# Fitting a nanobody to a tryptophan-rich TPR surface

How does a binder cover broad aromatic rings while also accommodating the charged and polar groups around them? That is the problem posed by this site on a tetratricopeptide (TPR) repeat protein from Armatimonas, where helical tryptophans lie among histidines, glutamines, acids and bases.

The target sequence: MKTIRRIGVISLGIFLAIGSTATYQYVQEIQQSQVAWDWHWKAWKLQQKRHWVEAEQAWKMALRYEKPQRQGHIYLELAKIYQKQKQNQSAIDHYQKALSYDLGREQCADAHLQLGDLLNTQDSVATALPHWQEAARLTPVGMPLMAAGYMVHKEAEARLKTKNLPHRR

The starting nanobody: QVQLVESGGGLVQAGGSLRLSCAASGSISIFDYMGWYRQAPGKQRDFLAVINSGGRAHYADSVKGRFTISRDNAKNTAYLQMNSLKVEDTAVYYCAASNYYSFSPDYWGQGTQVTVSS

The predicted pose of the binder on its target:
């Protein structure tokens, strides 16, 4: 009788604890997701207004609350900010980090274009070429793209044409 | 493979209301973000509103209080309720969506014309 009663009480306590822990984790995930969303919005607004320092700080707060697998777009936006601030090595590092994630096609193409340009300045044409090639591949002629995507294609092709054409004669 | 189709555009009198719909097809996945933009002739495409999969929305200052974005995840559809319409709201309205947790949309609709007459 007591053994059955103690087993029942222990089992109920375990169920209640497990249920309370799962509920707590679910609520925490929702709250963190909403905090990340609001920091994304704030950062994006500040960036559109060209408030680079404040936008950087807001993106870092978004990074703190965002799930790891969703952080690629934050690294991409930070890379753009560092590039605007002429912090070239930080921009390179953040473009490379962003490209380790699954980005949208046009965003991925722009990242490759910008990274190629930074690497051409900081390292060599050899390290830049694969990135310019990938930017062009991701924005093929005839694909429906935003105006920015067509500009990425045009710019990438210009780099490839200049670097691949003989200048002798 | 993914298509966004806008509907509900048309001619409306100033001070009137209009509701736009954007149905997503070719994908079963719920987009992380859906949004609305507009482009008047000779102008850049302007952001209007965005809504996440949980229903939390953000608005451009120019339309806050007049426009309401909503979504129905079961129908994979977003809506834009536009109230107190003005002649300057005349534009092509575009639905947009993203799967990559970005305010830079990956998918665009073809647009629907909204014309506000005085």
């Amino acid at each position: 009788m007591k053994t059955i009663r103690r087993i029942g009480v222990i089992s109920l306590g375990i169920f209640l604890a497990i249920g309370s822990t799962a509920t707590y984790q679910y609520v925490q995930e929702i709250q963190q997701s909403q905090v990340a969303w609001d920091w994304h919005w704030k950062a994006w607004k500040l960036q559109q207004k060209r408030h680079w320092v404040e936008a950087e700080q807001a993106w870092k707060m978004a990074l703190r609350y965002e799930k790891p697998q969703r952080q690629g777009h934050i690294y991409l936006e930070l890379a753009k900010i560092y590039q605007k601030q002429k912090q070239n090595q930080s921009a390179i590092d953040h473009y490379q980090k962003a490209l380790s994630y699954d980005l949208g096609r046009e965003q991925c193409a722009d990242a490759h274009l910008q990274l190629g340009d930074l690497l051409n300045t900081q390292d060599s044409v050899a390290t830049a070429l694969p990135h310019w090639q990938e930017a062009a591949r991701l924005t093929p002629v005839g694909m429906p793209l935003m105006a920015a995507g067509y500009m990425v294609h045009k710019e990438a092709e210009a780099r490839l044409k200049t670097k691949n054409l003989p200048h002798r004669r | 493979q993914v298509q966004l189709v806008e509907s509900g555009g048309g001619l409306v009198q100033a001070g009137g209301s209009l509701r736009l719909s954007c149905a997503a097809s070719g994908s079963i996945s719920i987009f992380d973000y859906m949004g609305w933009y507009r482009q008047a002739p000779g102008k850049q495409r302007d952001f209007l509103a965005v809504i996440n999969s949980g229903g939390r929305a953000h608005y451009a200052d120019s339309v806050k209080g007049r426009f309401t974005i909503s979504r129905d995840n079961a129908k994979n559809t977003a809506y834009l309720q536009m109230n107190s319409l003005k002649v300057e709201d005349t534009a092509v309205y575009y639905c947009a969506a993203s799967n990559y947790y970005s305010f830079s949309p990956d998918y665009w609709g073809q647009g629907t014309q909204v014309t506000v007459s005085s």

Numbering runs sequentially along each chain, without an antibody scheme. Every structure and outcome here is computed, and none has been tested by experiment. Each trial makes its swaps in the parent, the best design so far.

## I51L and F103I

The binder's I51, in CDR2, has no lasting target contact, while F103, in CDR3, rests against the target's W37, H40, W41 and W44. Which way does predicted binding move with I51L and F103I?

Downward, so the parent stays. L51 remains uninvolved, and I103 reaches only W44. A branched side chain probably covers this aromatic patch less well than a ring, though neither swap is tested alone.

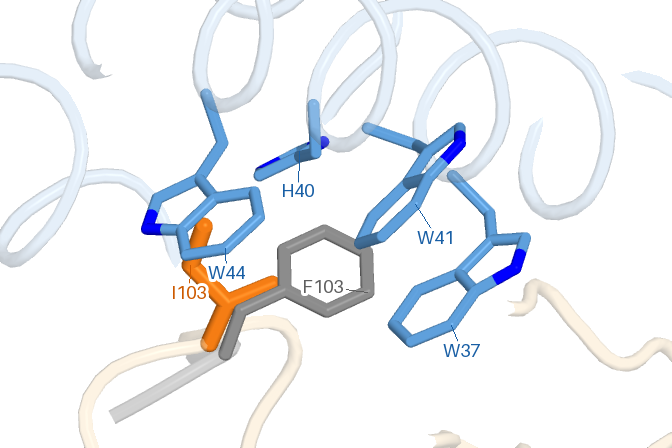
F103I beside the target's W37, H40, W41 and W44, with the old side chain gray, the new one orange and target residues blue. The close-ups each come from a single predicted structure, whose polar contacts are dashed; the text goes by what most predictions agree on, which may be fewer bonds.

## H58L

In CDR2, H58 hydrogen-bonds to the target's W37 and D38 and lies against W37 and W41. Is the modelled effect of H58L enhancing, neutral or detrimental?

Strongly detrimental, and the swap is dropped. The binder can no longer be placed reliably. Leucine may suit the tryptophans, but it offers nothing polar to the neighboring aspartate.

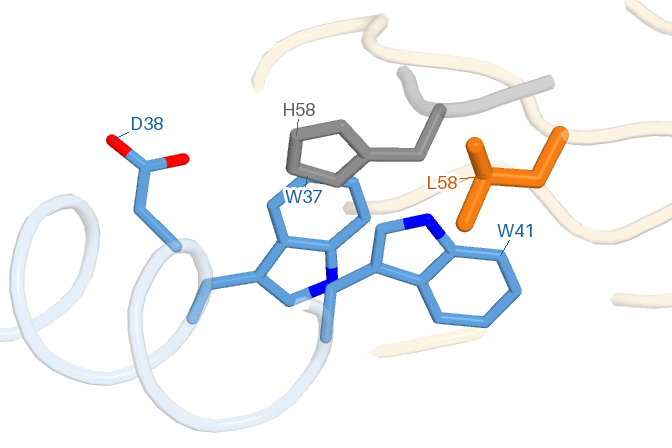
H58L with the target's W37, D38 and W41.

## Y101R and P105D

In CDR3, Y101 leans on the target's R70, and P105 makes no regular contact. Are Y101R and P105D likely to hurt the interaction?

Yes, predicted binding falls sharply, and both are discarded. The modelled complex is too uncertain to read. An arginine near the target's R70 could be repelled, or losing proline could loosen the loop.

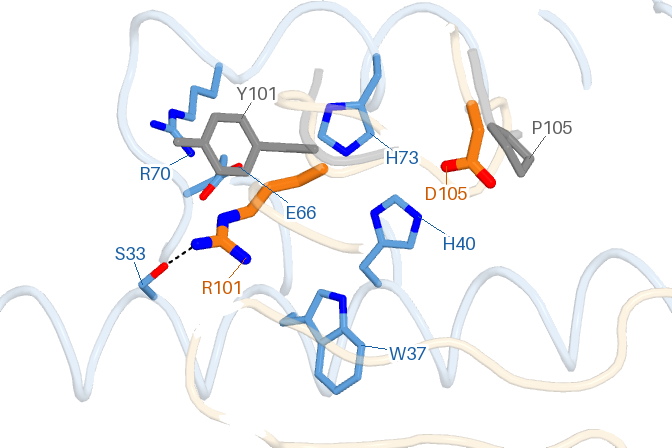
Y101R and P105D with the target's S33, W37, H40, E66, R70 and H73.

## H58N

The parent's H58 still hydrogen-bonds to the target's W37 and D38 and touches W41. Is H58N predicted to strengthen or weaken binding?

Neither; it stays about the same, and histidine is kept. N58 lies against W37 and W41 without the hydrogen bonds, so those seem dispensable. Since leucine fares so much worse, polarity may matter more here than any particular bond.

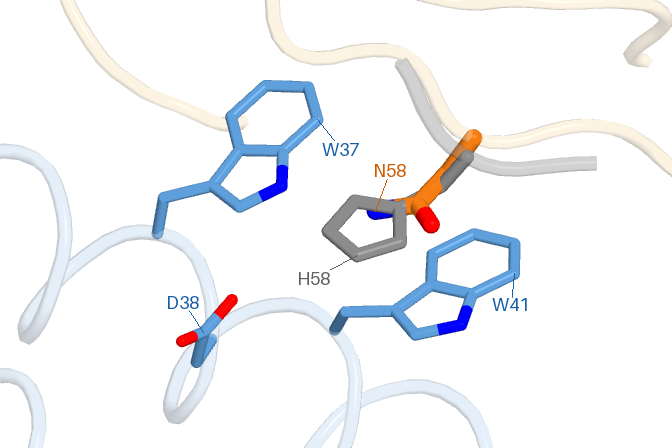
H58N with the target's W37, D38 and W41.

## N52S and D106S

N52, in CDR2, sits against the target's W37, and D106, in CDR3, grazes the target's G104 and R105. Where do N52S and D106S take predicted binding?

Down, leaving the parent in place. No dependable binding arrangement emerges. Serine may cover too little of W37, or the aspartate may help shape CDR3, but this pair cannot tell us which.

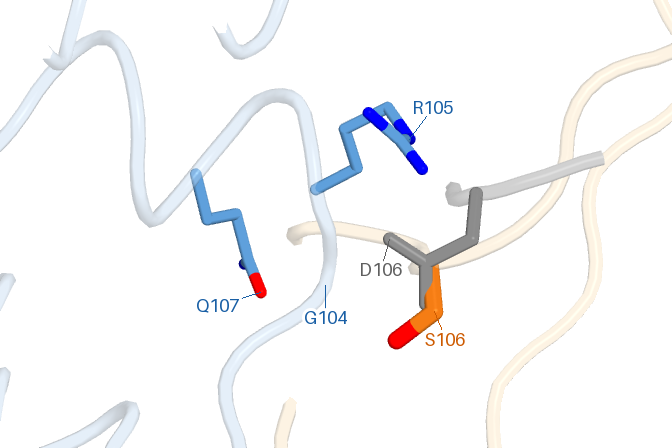
D106S with the target's G104, R105 and Q107.

## D32E and S104R

D32, in CDR1, has no consistent partner, and S104, in CDR3, only brushes the target's E77 and Q107. Would you class D32E with S104R as enhancing, neutral or detrimental in the model?

Enhancing, and this design becomes the parent. R104 forms a salt bridge with the target's E77, makes a backbone hydrogen bond to Q107 and touches W44 and K80, despite the lysine's like charge. E32 has no steady contact, and the binder's F47 loses W44. Arginine's reach is a plausible source of the gain, but the swaps share the credit.

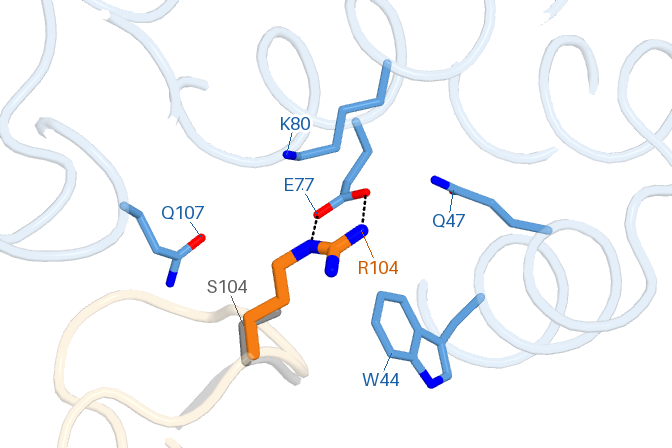
S104R with the target's W44, Q47, E77, K80 and Q107.

## R104P

The binder's R104 now engages the target's W44, E77, K80 and Q107. Should we expect R104P to harm the interaction?

No, predicted binding is about level, and arginine stays. P104 merely skims W44, while the binder's N52 and R56 gain hydrogen bonds to the target's Q34 and W37, and H58 loses its bond to W37. The salt bridge therefore looks replaceable, perhaps because proline stiffens the loop or the shifted contacts compensate.

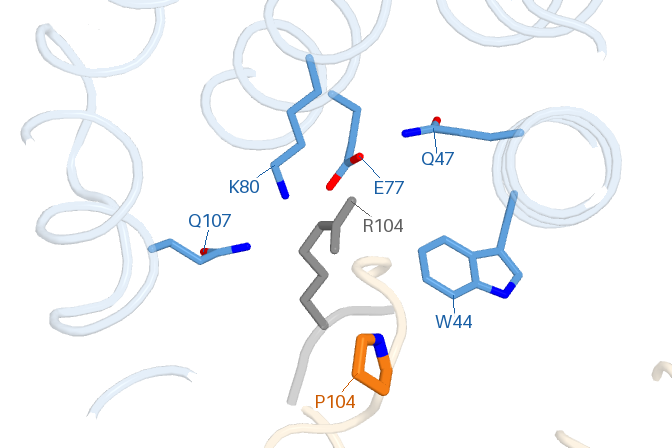
R104P with the target's W44, Q47, E77, K80 and Q107.

## V50Y

V50, in CDR2, nestles against the target's W37. Does the prediction for V50Y show stronger or weaker binding?

Much weaker, so valine remains. Y50 still touches W37, but the binder's R104 loses its close fit with the target's W44 and Q107. The larger ring probably crowds a tight space and shifts the binder.

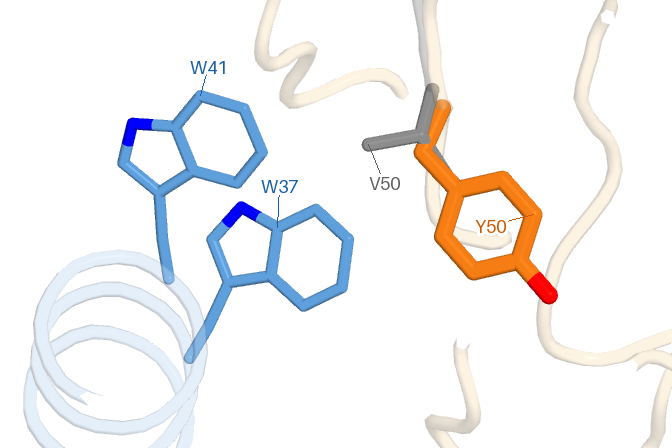
V50Y with the target's W37 and W41.

## F103E and D106L

The binder's F103 lies among the target's W37, H40, W41 and W44, while D106 lightly touches Q107 and M146. In which direction do F103E and D106L move modelled binding?

Steeply downward, and neither is kept. The model finds no convincing placement. Burying a carboxylate among aromatic rings is probably costly, although D106L may contribute too.

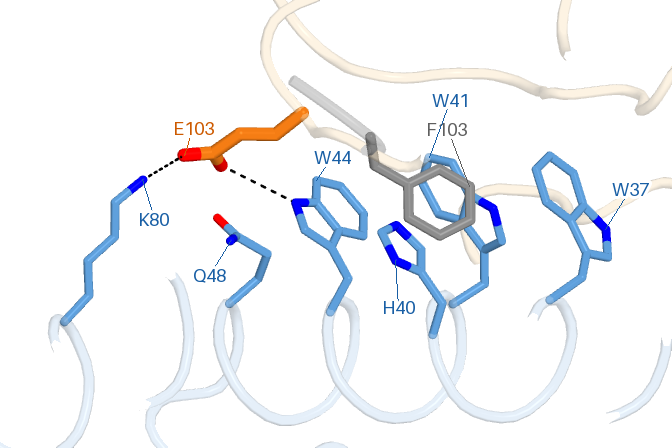
F103E with the target's W37, H40, W41, W44, Q48 and K80.

## N52I

The binder's N52 rests on the target's W37. Is N52I predicted to be enhancing, neutral or detrimental?

Detrimental, so asparagine stays. I52 touches both Q34 and W37. Elsewhere, the binder's E32 replaces Y101 against the target's R70, and Y100 loses the target's D102 and G104. These contacts do not clearly explain the drop, though a polar amide may simply suit a spot beside glutamine better.

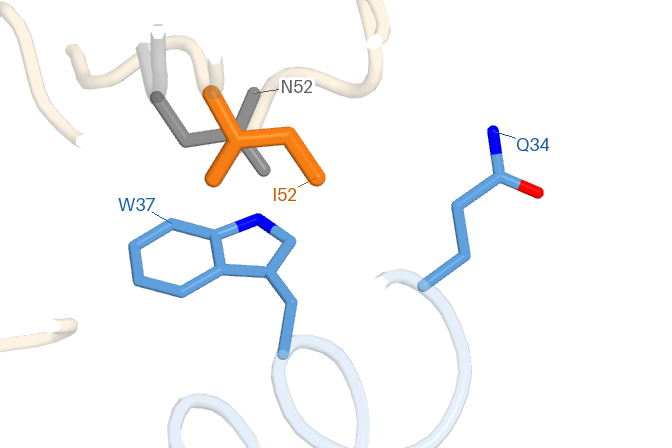
N52I with the target's Q34 and W37.

## R56S and Y100N

R56, in CDR2, lies on the target's W37 and forms a salt bridge with D38. Y100, in CDR3, touches the target's H73, D102, L103 and G104, with a backbone hydrogen bond to H73. Are R56S and Y100N likely to damage binding?

No, they are predicted to help greatly, giving a new parent. S56 hydrogen-bonds to the target's Q34 and W37, and N100 keeps only H73. The binder's N52 gains a hydrogen bond to Q34, its R45 reaches M146, and E32 takes over R70 from Y101. Smaller side chains may let the loops settle better, though the two swaps cannot be credited separately.

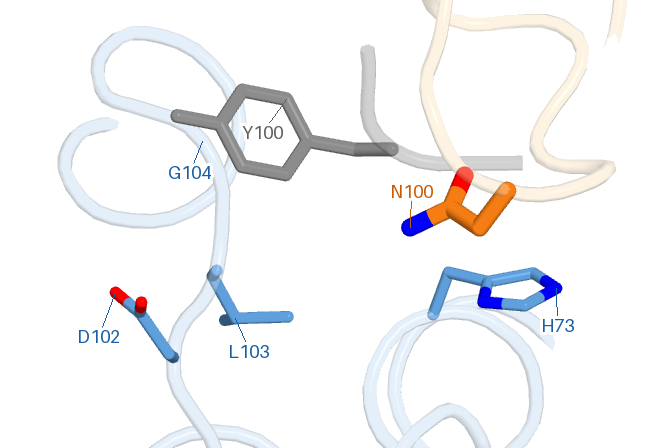
Y100N with the target's H73, D102, L103 and G104.

## Y33Q

In CDR1, Y33 rests against the target's W37. Is Y33Q expected to strengthen or weaken binding?

It is predicted to strengthen it, and Q33 joins the parent. Glutamine keeps the W37 contact, while the binder's F103 loses W37 and Y101 loses a hydrogen bond to the target's S33. The contacts alone do not account for the gain; a slimmer side chain may ease crowding around the tryptophan.

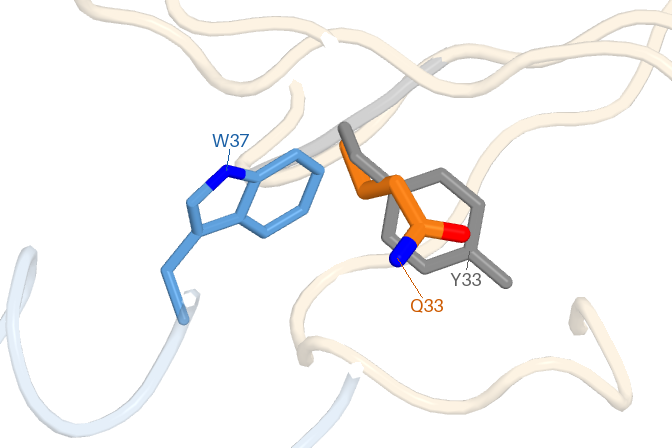
Y33Q with the target's W37.

## Y59H

Y59, in CDR2, makes only glancing contact with the target's W41. Which way does Y59H shift predicted binding?

Nowhere much, and tyrosine is retained. H59 is just as marginal, suggesting that this position contributes little directly.

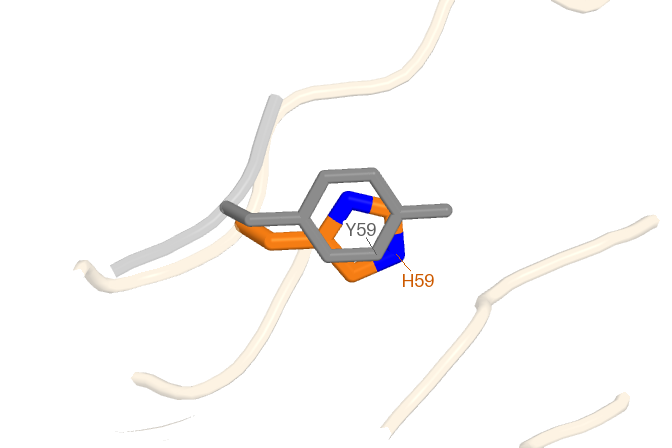
Y59H, with no target residue near enough to be drawn.

## E32W and Y101M

In this parent, E32 forms a salt bridge with the target's R70, and Y101 lies against A36, W37 and H40. Is the computed effect of E32W with Y101M enhancing, neutral or detrimental?

Detrimental, and the parent stands. W32 touches W37 instead of R70, M101 adds the target's S33 and E66 to tyrosine's contacts, and the binder's S56 loses its hydrogen bond to W37. The extra contacts perhaps fail to repay the lost charge pair or the tyrosine ring.

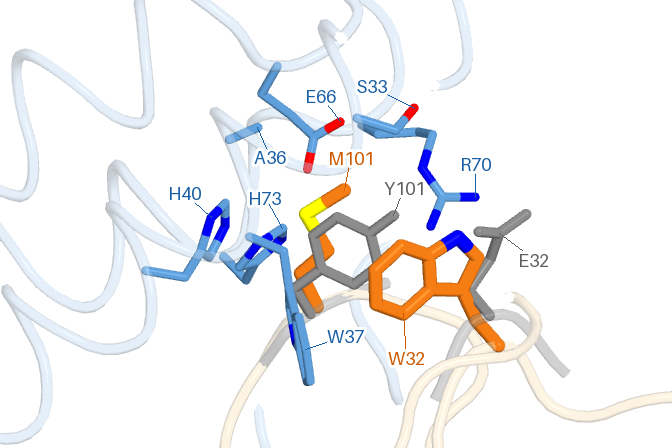
Y101M and E32W with the target's S33, A36, W37, H40, E66, R70 and H73.

## F103H and R104Y

The binder's F103 sits against the target's H40, W41 and W44, and R104 pairs with E77 while contacting K80 and Q107. Would you expect F103H and R104Y to hurt the interaction?

Yes, badly, according to the prediction, so both are rejected. H103 hydrogen-bonds to the target's H40 and E77, and Y104 to K80, but the salt bridge disappears and the binder's S56 and H58 lose their bonds to W37. Because proline was tolerated at 104, suspicion leans toward the more polar ring at 103, without proof.

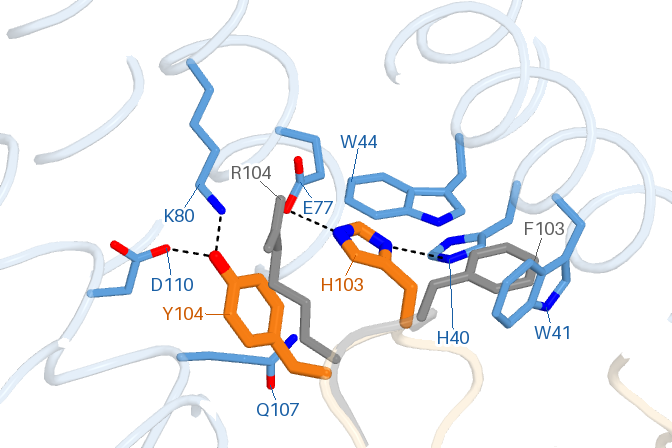
R104Y and F103H with the target's H40, W41, W44, E77, K80, Q107 and D110.

## What the predictions favor

The best design carries D32E, Y33Q, R56S, Y100N and S104R. It has a confidently modelled interface and is predicted to bind far better than the start.

Its sequence: QVQLVESGGGLVQAGGSLRLSCAASGSISIFEQMGWYRQAPGKQRDFLAVINSGGSAHYADSVKGRFTISRDNAKNTAYLQMNSLKVEDTAVYYCAASNNYSFRPDYWGQGTQVTVSS

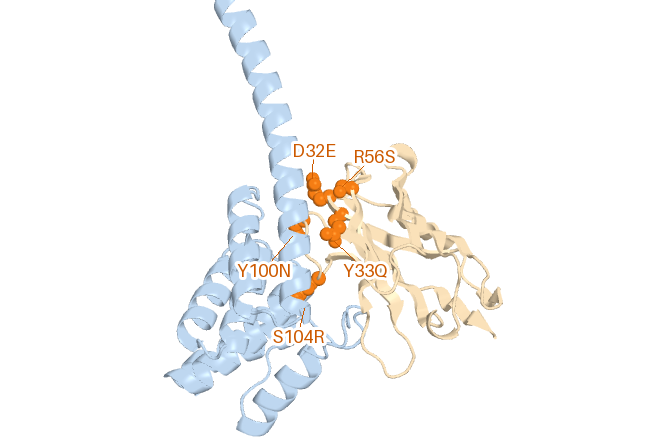
The final complex, with the target pale blue, the binder pale orange and side chains that differ from the start as orange spheres.

The predictions favor surrounding the target's W37 with modest, mostly polar side chains: glutamine at binder position 33, valine at 50, asparagine at 52, serine at 56, and histidine or asparagine at 58. Aromatic binder residues cover the adjoining surface, with F103 against H40, W41 and W44, F47 against W41, and Y101 against A36, W37 and H40.

Around that core, the binder's E32 pairs with the target's R70, N100 touches H73, and S102 hydrogen-bonds to Q107. R104 pairs with the target's E77, although proline does about as well there.

The predictions argue against a bulky ring at binder position 50 and against aliphatic replacements at 52 or 58. Every design that replaces F103 or Y101 also fares worse, though always alongside a second swap. On this surface, a good fit around the tryptophans appears to matter more than accumulating contacts.